Engineer: The target is a DUF4262 domain-containing protein from Alphaproteobacteria, possibly just one domain of it: MTADEYKAALQSILSAHAPGTLERLNAIKHSLPQKARQVKVGVHPGQSEEGFFDIAVHLEGPDLYVLNKTIASHRFLFEVKCVDGQMQPDVPMFDPDEVAFSVNDVIVDTCIEWVESLWQQLGGVGLPAVIFGDEGYGTTDSKPLLP

The starting antibody Fv, numbered sequentially along each chain, is: VH: EVQLVESGGGLIQPGGSLRLSCVVSGFTLSNHQMSWIRQAPGKGLEWVSVIFAKGKTKYADSVKGRFTISRDSSQNTLYLQMNSLRAEDTAVYYCARLEKRNTAWGQGTLVTVSS VL: DIQMTQSPSPLSASVGDRVTITCQASQDIIRYLNWYQQKPGKAPKLLIHDAKYLQAGVPSRFSGSGSGTDFTFTISSLQPEDIATYYCQQSLSFPWTFGGGTKVEIK

Folding the sequences together gives this model.
């Protein structure tokens, strides 16, 4: 599988999840705590090039524990779980020794594009917002989202 | 049969330098994010440095400017160059591949910095 | 930097006891917290990744829970082979940081 083929596969899987993700984003938008000052979206591929990743919402403001507890039920925009040895959703998985490209770079860059498109569809959340990928991956460390 | 074997530890005076090596087998080192983690005698674990598959590096503040992580893909070997050593650098140093499905640690090599 | 505060340290318990270790992060780390076991003279061994997911081959008496800043590691029935030091570690952002460790001993 090439990097371009992987990106296309991820785009297809993410596109299929977009309606559910927009519902979660809309729920967050309409239940934002008064003390929330910024929304950050993190693309988290984790510690290895195996194909795991999550996309999660982080609220910034005073009392971070209390603040983020309010969105706990909706905070994952996309979540890869390992259930009985199977990935759910069924994302491509890699042996880092057999892949010729950076899996985590493709994940971060593809997910940033996808979340940007969701933010445009949502019309923003009414707060300053940024998206970032885990440090060391992707072509961009942090990027503003439509407020 | 993944193995990570550290070497190059020993006794050194403050201000001295050491280079640690970690020879890996059973995987291609340059395809993985690799870390050095240390443990002072009787103390907890401290992350020291990482090299990403693409070659970008990060360091703990306590070692920035003194330590350099590097690798040689032809020898499948990870290195930690430690300069300007201090007594608080005394620790067992581990190389590690920290992956959710396939974690691997070396046995550690002891570095003692004392007069 | 994200500080990890782990308690208790140390802990003594009897075989068969339920053991609970807590870990608190200074910032929200969602679920990106790992639990390691380290036996004397050995490298750490990953038991649980992302708060609650057991590694292959880890006995079911080990479990993890929590999210945000407060996390719990549980041994449901302590066995003699569980004598070790246990560490939490956040993997959300660099620098990766570990808790101070909990040495579990049989009394």
């Amino acid at each position: 599988m090439t990097a371009d083929e992987y990106k296309a596969a991820l785009q297809s899987i993410l596109s299929a999840h977009a309606p559910g993700t927009l519902e979660r984003l809309n729920a967050i938008k309409h239940s934002l705590p008064q003390k929330a000052r910024q929304v950050k979206v993190g693309v988290h591929p984790g510690q290895s090039e195996e194909g795991f990743f999550d996309i999660a919402v982080h609220l910034e403001g005073p009392d971070l524990y209390v603040l983020n507890k309010t969105i706990a039920s909706h905070r994952f925009l996309f979540e890869v779980k390992c259930v009985d040895g199977q990935m759910q959703p069924d994302v491509p998985m890699f042996d880092p020794d057999e892949v010729a490209f950076s899996v985590n770079d493709v994940i971060v860059d593809t997910c940033i594009e996808w979340v940007e498109s969701l933010w445009q569809q949502l019309g923003g959340v009414g707060l300053p917002a940024v998206i970032f990928g885990d440090e060391g991956y992707g072509t961009t460390d942090s990027k503003p989202l439509l407020p | 049969e993944v193995q990570l074997v550290e070497s190059g530890g020993g006794l050194i005076q403050p201000g001295g330098s050491l280079r640690l090596s970690c020879v890996v087998s059973g995987f291609t080192l340059s395809n993985h994010q690799m870390s050095w983690i240390r443990q002072a005698p009787g103390k907890g674990l401290e992350w020291v440095s990482v090299i990403f598959a693409k070659g970008k590096t990060k360091y703990a503040d306590s070692v920035k400017g003194r330590f350099t992580i590097s690798r040689d893909s032809s020898q499948n070997t990870l290195y930690l160059q430690m300069n300007s050593l201090r007594a608080e650098d005394t620790a067992v140093y581990y190389c590690a591949r920290l992956e959710k499905r396939n974690t691997a640690w070396g046995q550690g090599t002891l570095v003692t910095v004392s007069s | 930097d994200i500080q990890m505060t782990q308690s208790p340290s140390p802990l003594s318990a009897s075989v068969g006891d339920r053991v609970t270790i807590t870990c608190q992060a200074s910032q929200d780390i969602i679920r990106y917290l790992n639990w390691y076991q380290q036996k004397p003279g050995k490298a750490p061994k990953l038991l649980i990744h992302d708060a609650k997911y057991l590694q292959a081959g880890v006995p079911s008496r080990f479990s993890g829970s929590g999210s945000g800043t407060d996390f719990t590691f549980t041994i449901s029935s302590l066995q003699p082979e569980d004598i070790a030091t246990y560490y939490c570690q956040q993997s959300l952002s660099f620098p990766w940081t570990f808790g101070g460790g909990t040495k579990v001993e049989i009394k």

Analyst: All structures and binding effects here are model predictions, and experiments might show something different.

Engineer: What happens with H:N31H in the heavy chain and L:I30N in the light chain?

Analyst: The design underperforms badly in silico, with no reliable binding pose. In the reference, the best design so far, H:Asn31 hydrogen bonds to the backbone of the target's Pro96, while L:Ile30 rests against target His58, Arg75 and Phe76. Either replacement could be responsible.

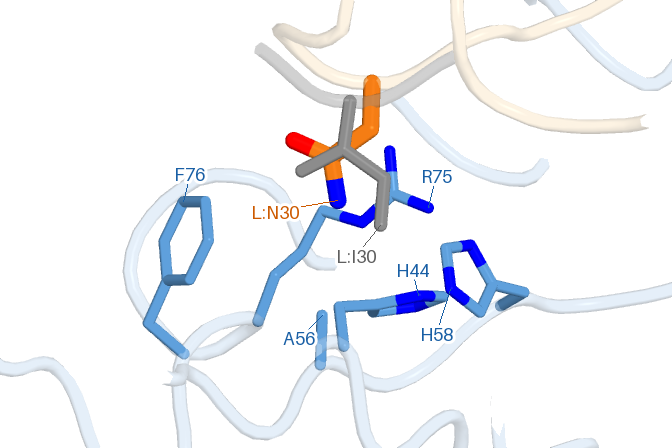
L:I30N is shown near target His58, Arg75 and Phe76, with the old side chain gray, the new one orange and target residues blue. Throughout, dashed lines are the polar contacts of just the one model drawn; some don't hold up in repeat predictions, and the text doesn't count them.

Engineer: What about H:R101L with L:Y32G?

Analyst: The pair is predicted to weaken binding. H:Arg101 in CDR-H3 forms a salt bridge with target Glu50 and lies against target Phe52, whereas uncharged leucine only grazes the surface. Glycine gives up L:Tyr32's packing on target His44 and its hydrogen bond to target Asp54. Both losses plausibly matter.

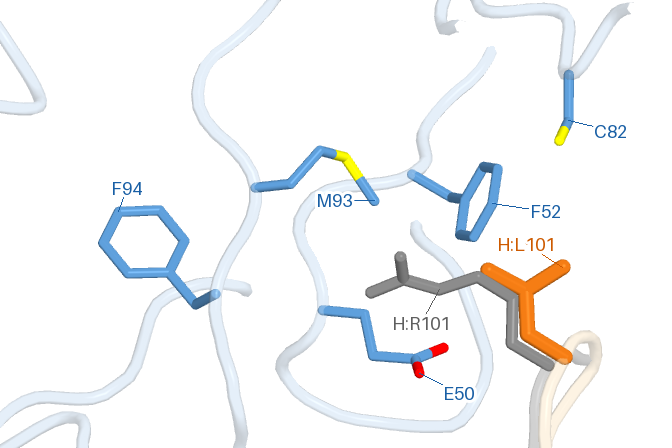
H:R101L is shown with target Glu50, Phe52 and Cys82.

Engineer: How does a design combining H:T28I, H:H32Y, H:E99D and L:R31I fare?

Analyst: It outperforms the starting antibody in silico and becomes the reference. H:Ile28 keeps a backbone hydrogen bond to target Asp97 and adds packing there. The larger H:Tyr32 ring retains the hydrogen bond to Asp97 and spans target Ser48, Pro96 and Asp97. The shorter H:Asp99 gains hydrogen bonds to Ser48. L:Ile31 stays on target Phe76 but forfeits arginine's salt bridges to target Asp54 and Glu79. No mutation can be credited individually.

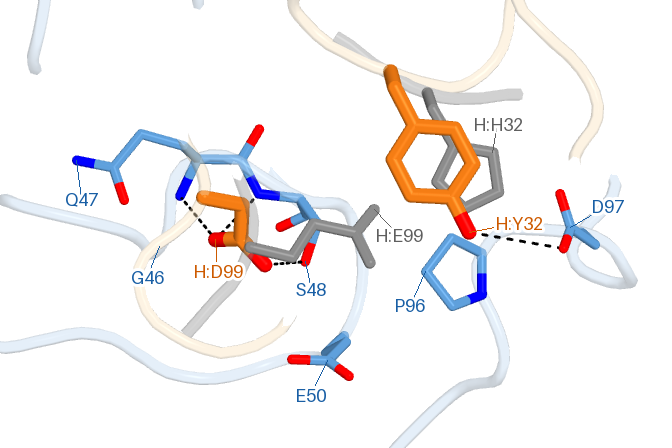
H:E99D and H:H32Y are shown with target Gln47, Ser48, Pro96 and Asp97.

Engineer: And L:I30Y by itself?

Analyst: Predicted binding weakens sharply. Tyrosine keeps isoleucine's contacts with target His58, Arg75 and Phe76 and adds Ala56, while L:Leu92 loses touch with His58. The ring may be too bulky for this spot, but the contacts do not explain so large a drop.

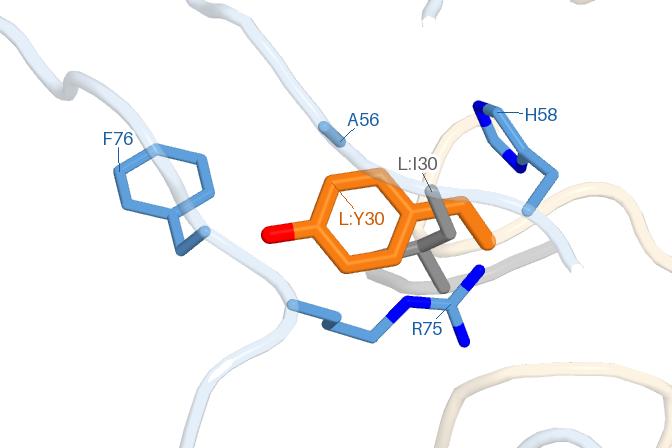
L:I30Y is shown with target Ala56, His58, Arg75 and Phe76.

Engineer: What does H:Y32I do?

Analyst: It underperforms the reference in silico. Isoleucine hardly reaches target Ser48 and Pro96 and cannot replace tyrosine's hydrogen bond to Asp97. H:Ile28 also loses its backbone bond to Asp97. I infer that this part of CDR-H1 benefits from a ring with a polar group.

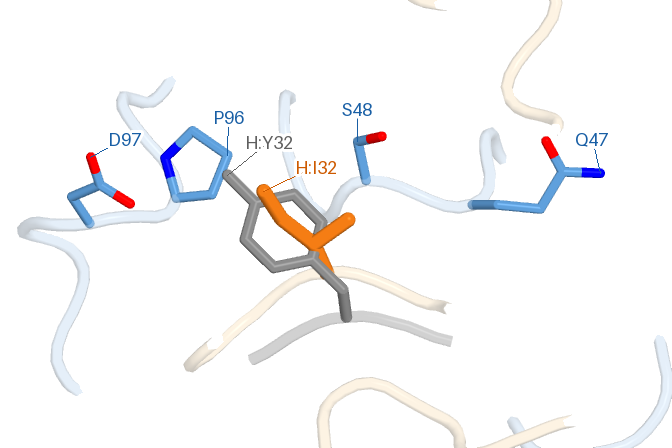
H:Y32I is shown with target Ser48, Pro96 and Asp97.

Engineer: Suppose we combine H:R101T, L:D28G, L:Y32S and L:F94Y.

Analyst: That is predicted to weaken binding greatly, and no dependable pose emerges. In the reference, H:Arg101 contacts target Phe52, L:Asp28 pairs with target Arg75, L:Tyr32 engages target His44 and Asp54, and L:Phe94 touches target Glu135. Shrinking several of these side chains together may remove too much support.

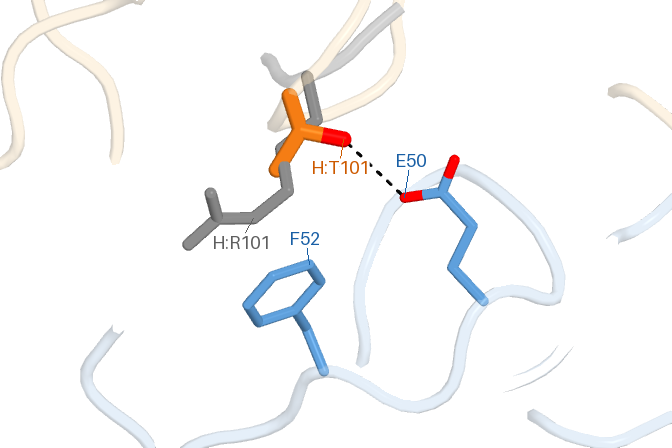
H:R101T is shown with target Glu50 and Phe52.

Engineer: What comes of H:K58R in CDR-H2?

Analyst: It is predicted to strengthen binding, so it joins the reference. Like lysine, arginine packs against target Glu135 and forms a salt bridge with it. Nearby, H:Lys56 now pairs with Glu135 too, and H:Lys54 hydrogen bonds to the backbone of target Gly138, although H:Phe52 loses contact with target Tyr137. Arginine's broader charged group may help settle the loop against this acidic patch.

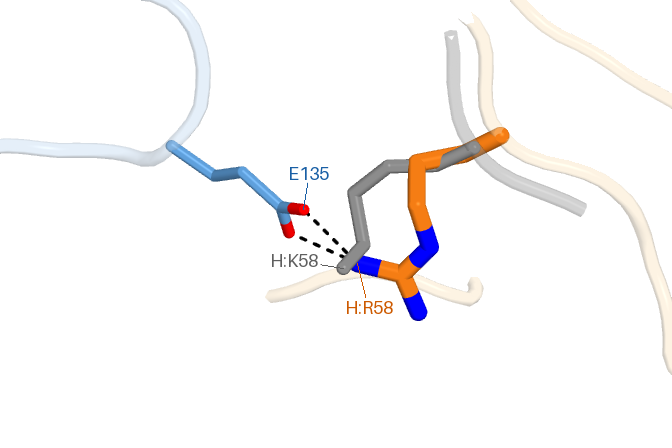
H:K58R is shown with target Glu135.

Engineer: How about L:Y32I alone?

Analyst: In silico, it underperforms by a wide margin. Isoleucine still touches target His44, as tyrosine does, while H:Lys54 loses its bond to target Gly138. Those changes hardly account for the size of the effect. A flat ring may suit His44 better, and isoleucine has no hydroxyl for the bond to target Asp54 seen in earlier references.

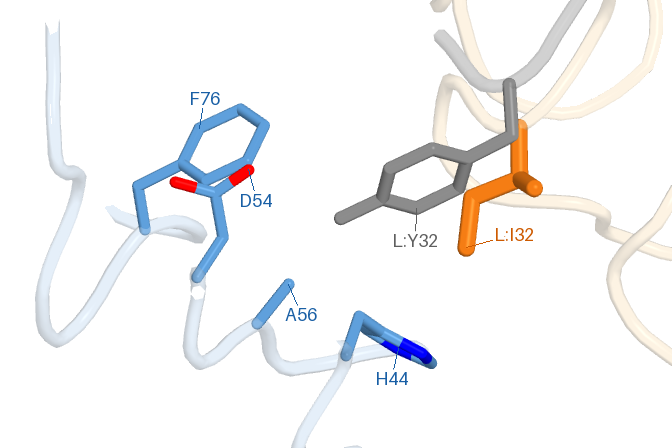
L:Y32I is shown with target His44, Asp54, Ala56 and Phe76.

Engineer: What is the result of H:F27N, H:Q33L, L:I31L and L:L92S together?

Analyst: Binding is predicted to be much weaker. H:Asn27 gains a hydrogen bond to target Asp97, and L:Leu31 preserves packing on target Phe76. However, H:Leu33 keeps only the contact with target Gln47, losing glutamine's hydrogen bond to target Tyr137, and L:Ser92 no longer reaches target His58. The losses may outweigh the gain, but their shares are unclear.

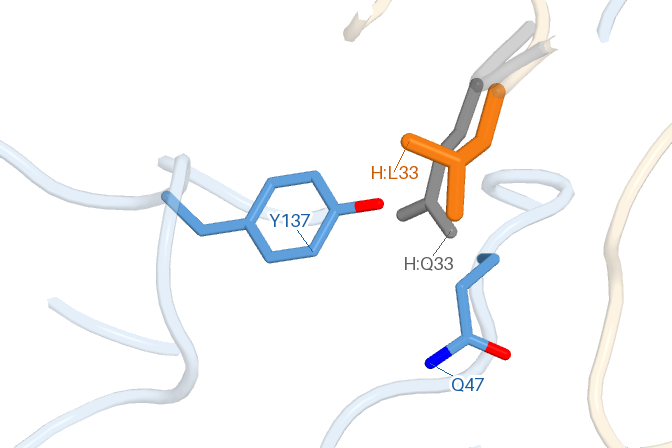
H:Q33L is shown with target Gln47 and Tyr137.

Engineer: And H:Y32K paired with H:L98Y?

Analyst: This design falls far short of the reference in silico. H:Lys32 makes a salt bridge with target Asp97 but surrenders the ring's packing on Ser48, Pro96 and Asp97. H:Tyr98 presses on target Gln47, which leucine only brushes, while H:Gln33 loses that contact and H:Asp99 loses a hydrogen bond to Ser48. Matching the charge apparently cannot offset the disturbed fit.

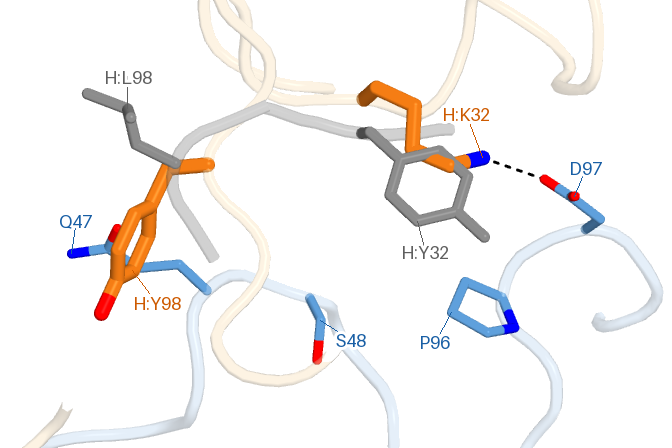
H:Y32K and H:L98Y are shown with target Gln47, Ser48, Pro96 and Asp97.

Engineer: What do H:N31Y and L:D28K give?

Analyst: They are predicted to weaken binding severely, leaving the pose uncertain. Tyrosine puts a bulky ring where H:Asn31 bonds to the backbone of target Pro96. Lysine reverses the charge that pairs L:Asp28 with target Arg75. Crowding and repulsion are both plausible, and this design cannot separate them.

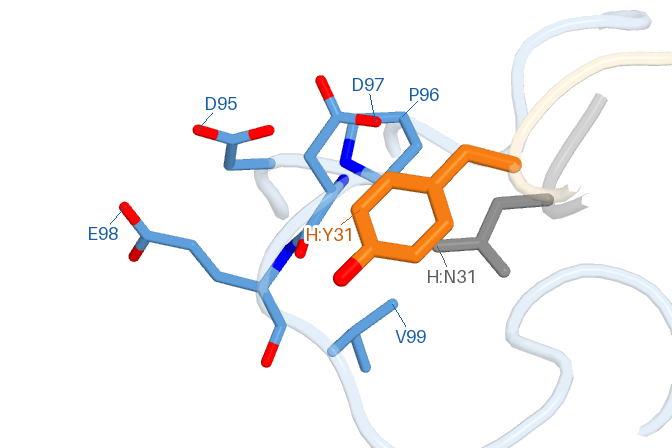
H:N31Y is shown near target Asp95, Pro96 and Asp97, with the variant overlaid on the earlier design's pose.

Engineer: How do H:K54R, H:N102H, L:I30T and L:Y32A work together?

Analyst: The combination heavily underperforms in silico. H:Arg54 retains the salt bridge to target Asp105 but loses the bond to Gly138, and H:His102 keeps asparagine's hydrogen bond to target Glu50. L:Thr30 holds target Arg75 but lets go of His58 and Phe76, while L:Ala32 loses His44. The thinner CDR-L1 packing is a likely contributor, given that isoleucine alone at L:32 is also costly.

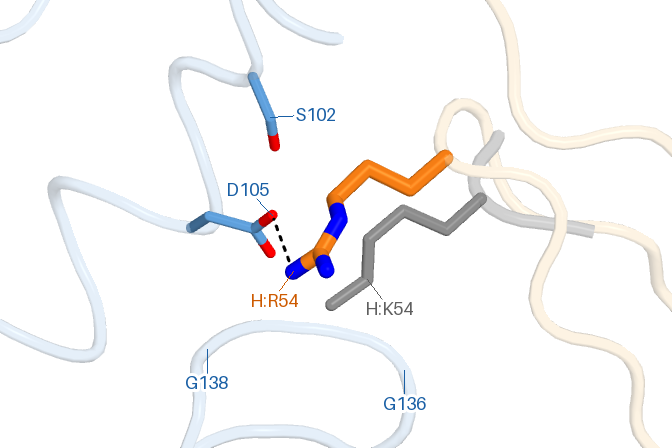
H:K54R is shown with target Ser102, Asp105 and Gly138.

Engineer: What about H:A53T and H:T103S?

Analyst: The pair outperforms the reference in silico, and both mutations are carried forward. H:Thr53 only skims target Glu49 and Tyr137, and H:103 makes no lasting contact before or after. Elsewhere, H:Asn31 gains a hydrogen bond to target Asp97 as H:Tyr32 loses its own, and H:Lys100 reaches target His44. H:Asp99 gains target Gly46 and escapes the like charge of target Glu50. The benefit is probably indirect, through loop positioning.

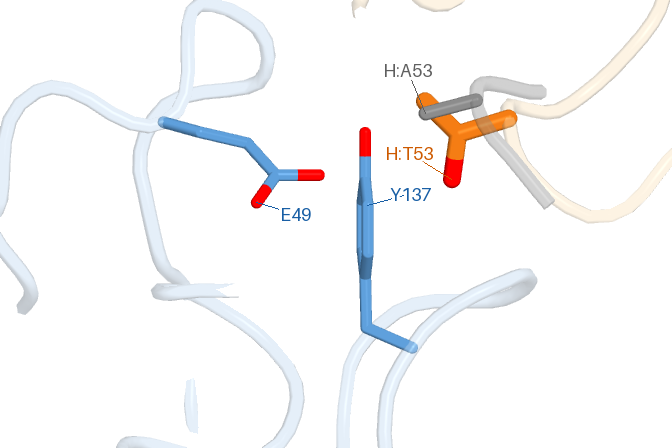
H:A53T is shown with target Glu49 and Tyr137.

Engineer: What happens with H:Q33A?

Analyst: Weaker binding is predicted. Glutamine rests on target Gln47, which alanine scarcely reaches. H:Lys100 also loses its backbone hydrogen bond to Gln47, and H:Asp99 again sits near target Glu50. Glutamine may therefore help hold CDR-H3 in place.

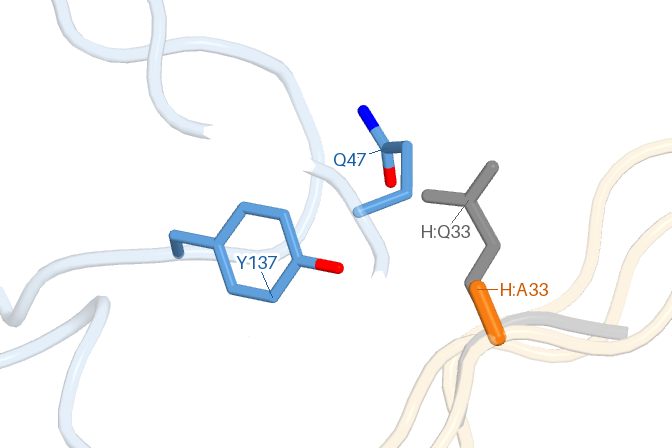
H:Q33A is shown with target Gln47 and Tyr137.

Engineer: And H:I28H, H:D99H, H:R101W and L:D28R?

Analyst: That design underperforms drastically in silico and yields no trustworthy pose. It replaces H:Ile28 against target Asp97, H:Asp99 along the backbone of target Gln47 and Ser48, and H:Arg101, which in this reference pairs with target Asp54. It also puts a positive charge at L:28, facing target Arg75. Any of these could contribute.

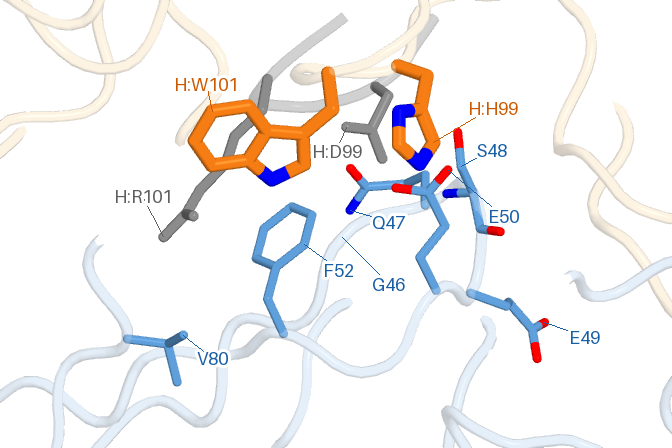
H:R101W and H:D99H are shown near target Gln47, Ser48, Glu50 and Phe52, with the variant overlaid on the earlier design's pose.

Engineer: Which design comes out best overall?

Analyst: The one carrying H:T28I, H:H32Y, H:A53T, H:K58R, H:E99D, H:T103S and L:R31I. It far outperforms the start in silico, with a confidently predicted interface: VH: EVQLVESGGGLIQPGGSLRLSCVVSGFILSNYQMSWIRQAPGKGLEWVSVIFTKGKTRYADSVKGRFTISRDSSQNTLYLQMNSLRAEDTAVYYCARLDKRNSAWGQGTLVTVSS VL: DIQMTQSPSPLSASVGDRVTITCQASQDIIIYLNWYQQKPGKAPKLLIHDAKYLQAGVPSRFSGSGSGTDFTFTISSLQPEDIATYYCQQSLSFPWTFGGGTKVEIK

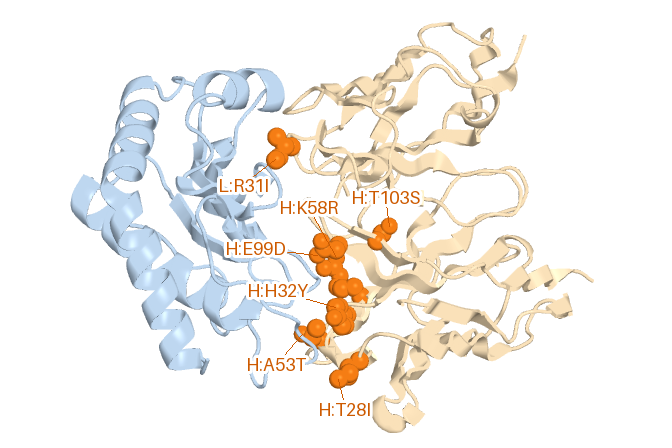
The whole final complex is shown with the target pale blue, the binder pale orange and side chains that differ from the start as orange spheres.

Engineer: So what does this target want from a binder?

Analyst: The predictions favor positive side chains facing its acidic residues: H:Lys54 at Asp105, H:Lys56 and H:Arg58 at Glu135, H:Lys100 at Asp134, and H:Arg101 at Asp54. Target Arg75 calls for the opposite charge, supplied by L:Asp28. Along the target's Gly46 to Ser48 loop, they favor polar H:Gln33 and H:Asp99, and around Pro96 and Asp97, compact H:Asn31 with H:Ile28 and the H:Tyr32 ring. In the light chain, L:Ile30 and L:Ile31 cover target Phe76, and L:Tyr32 meets target His44 and Asp54.

Single mutations give the clearest predicted warnings: avoid isoleucine in place of either Tyr32, tyrosine at L:30, and alanine at H:33. Rings at H:31, loss of the acid at L:28 and replacement of H:Arg101 also look unfavorable, though that evidence comes only from combined mutations.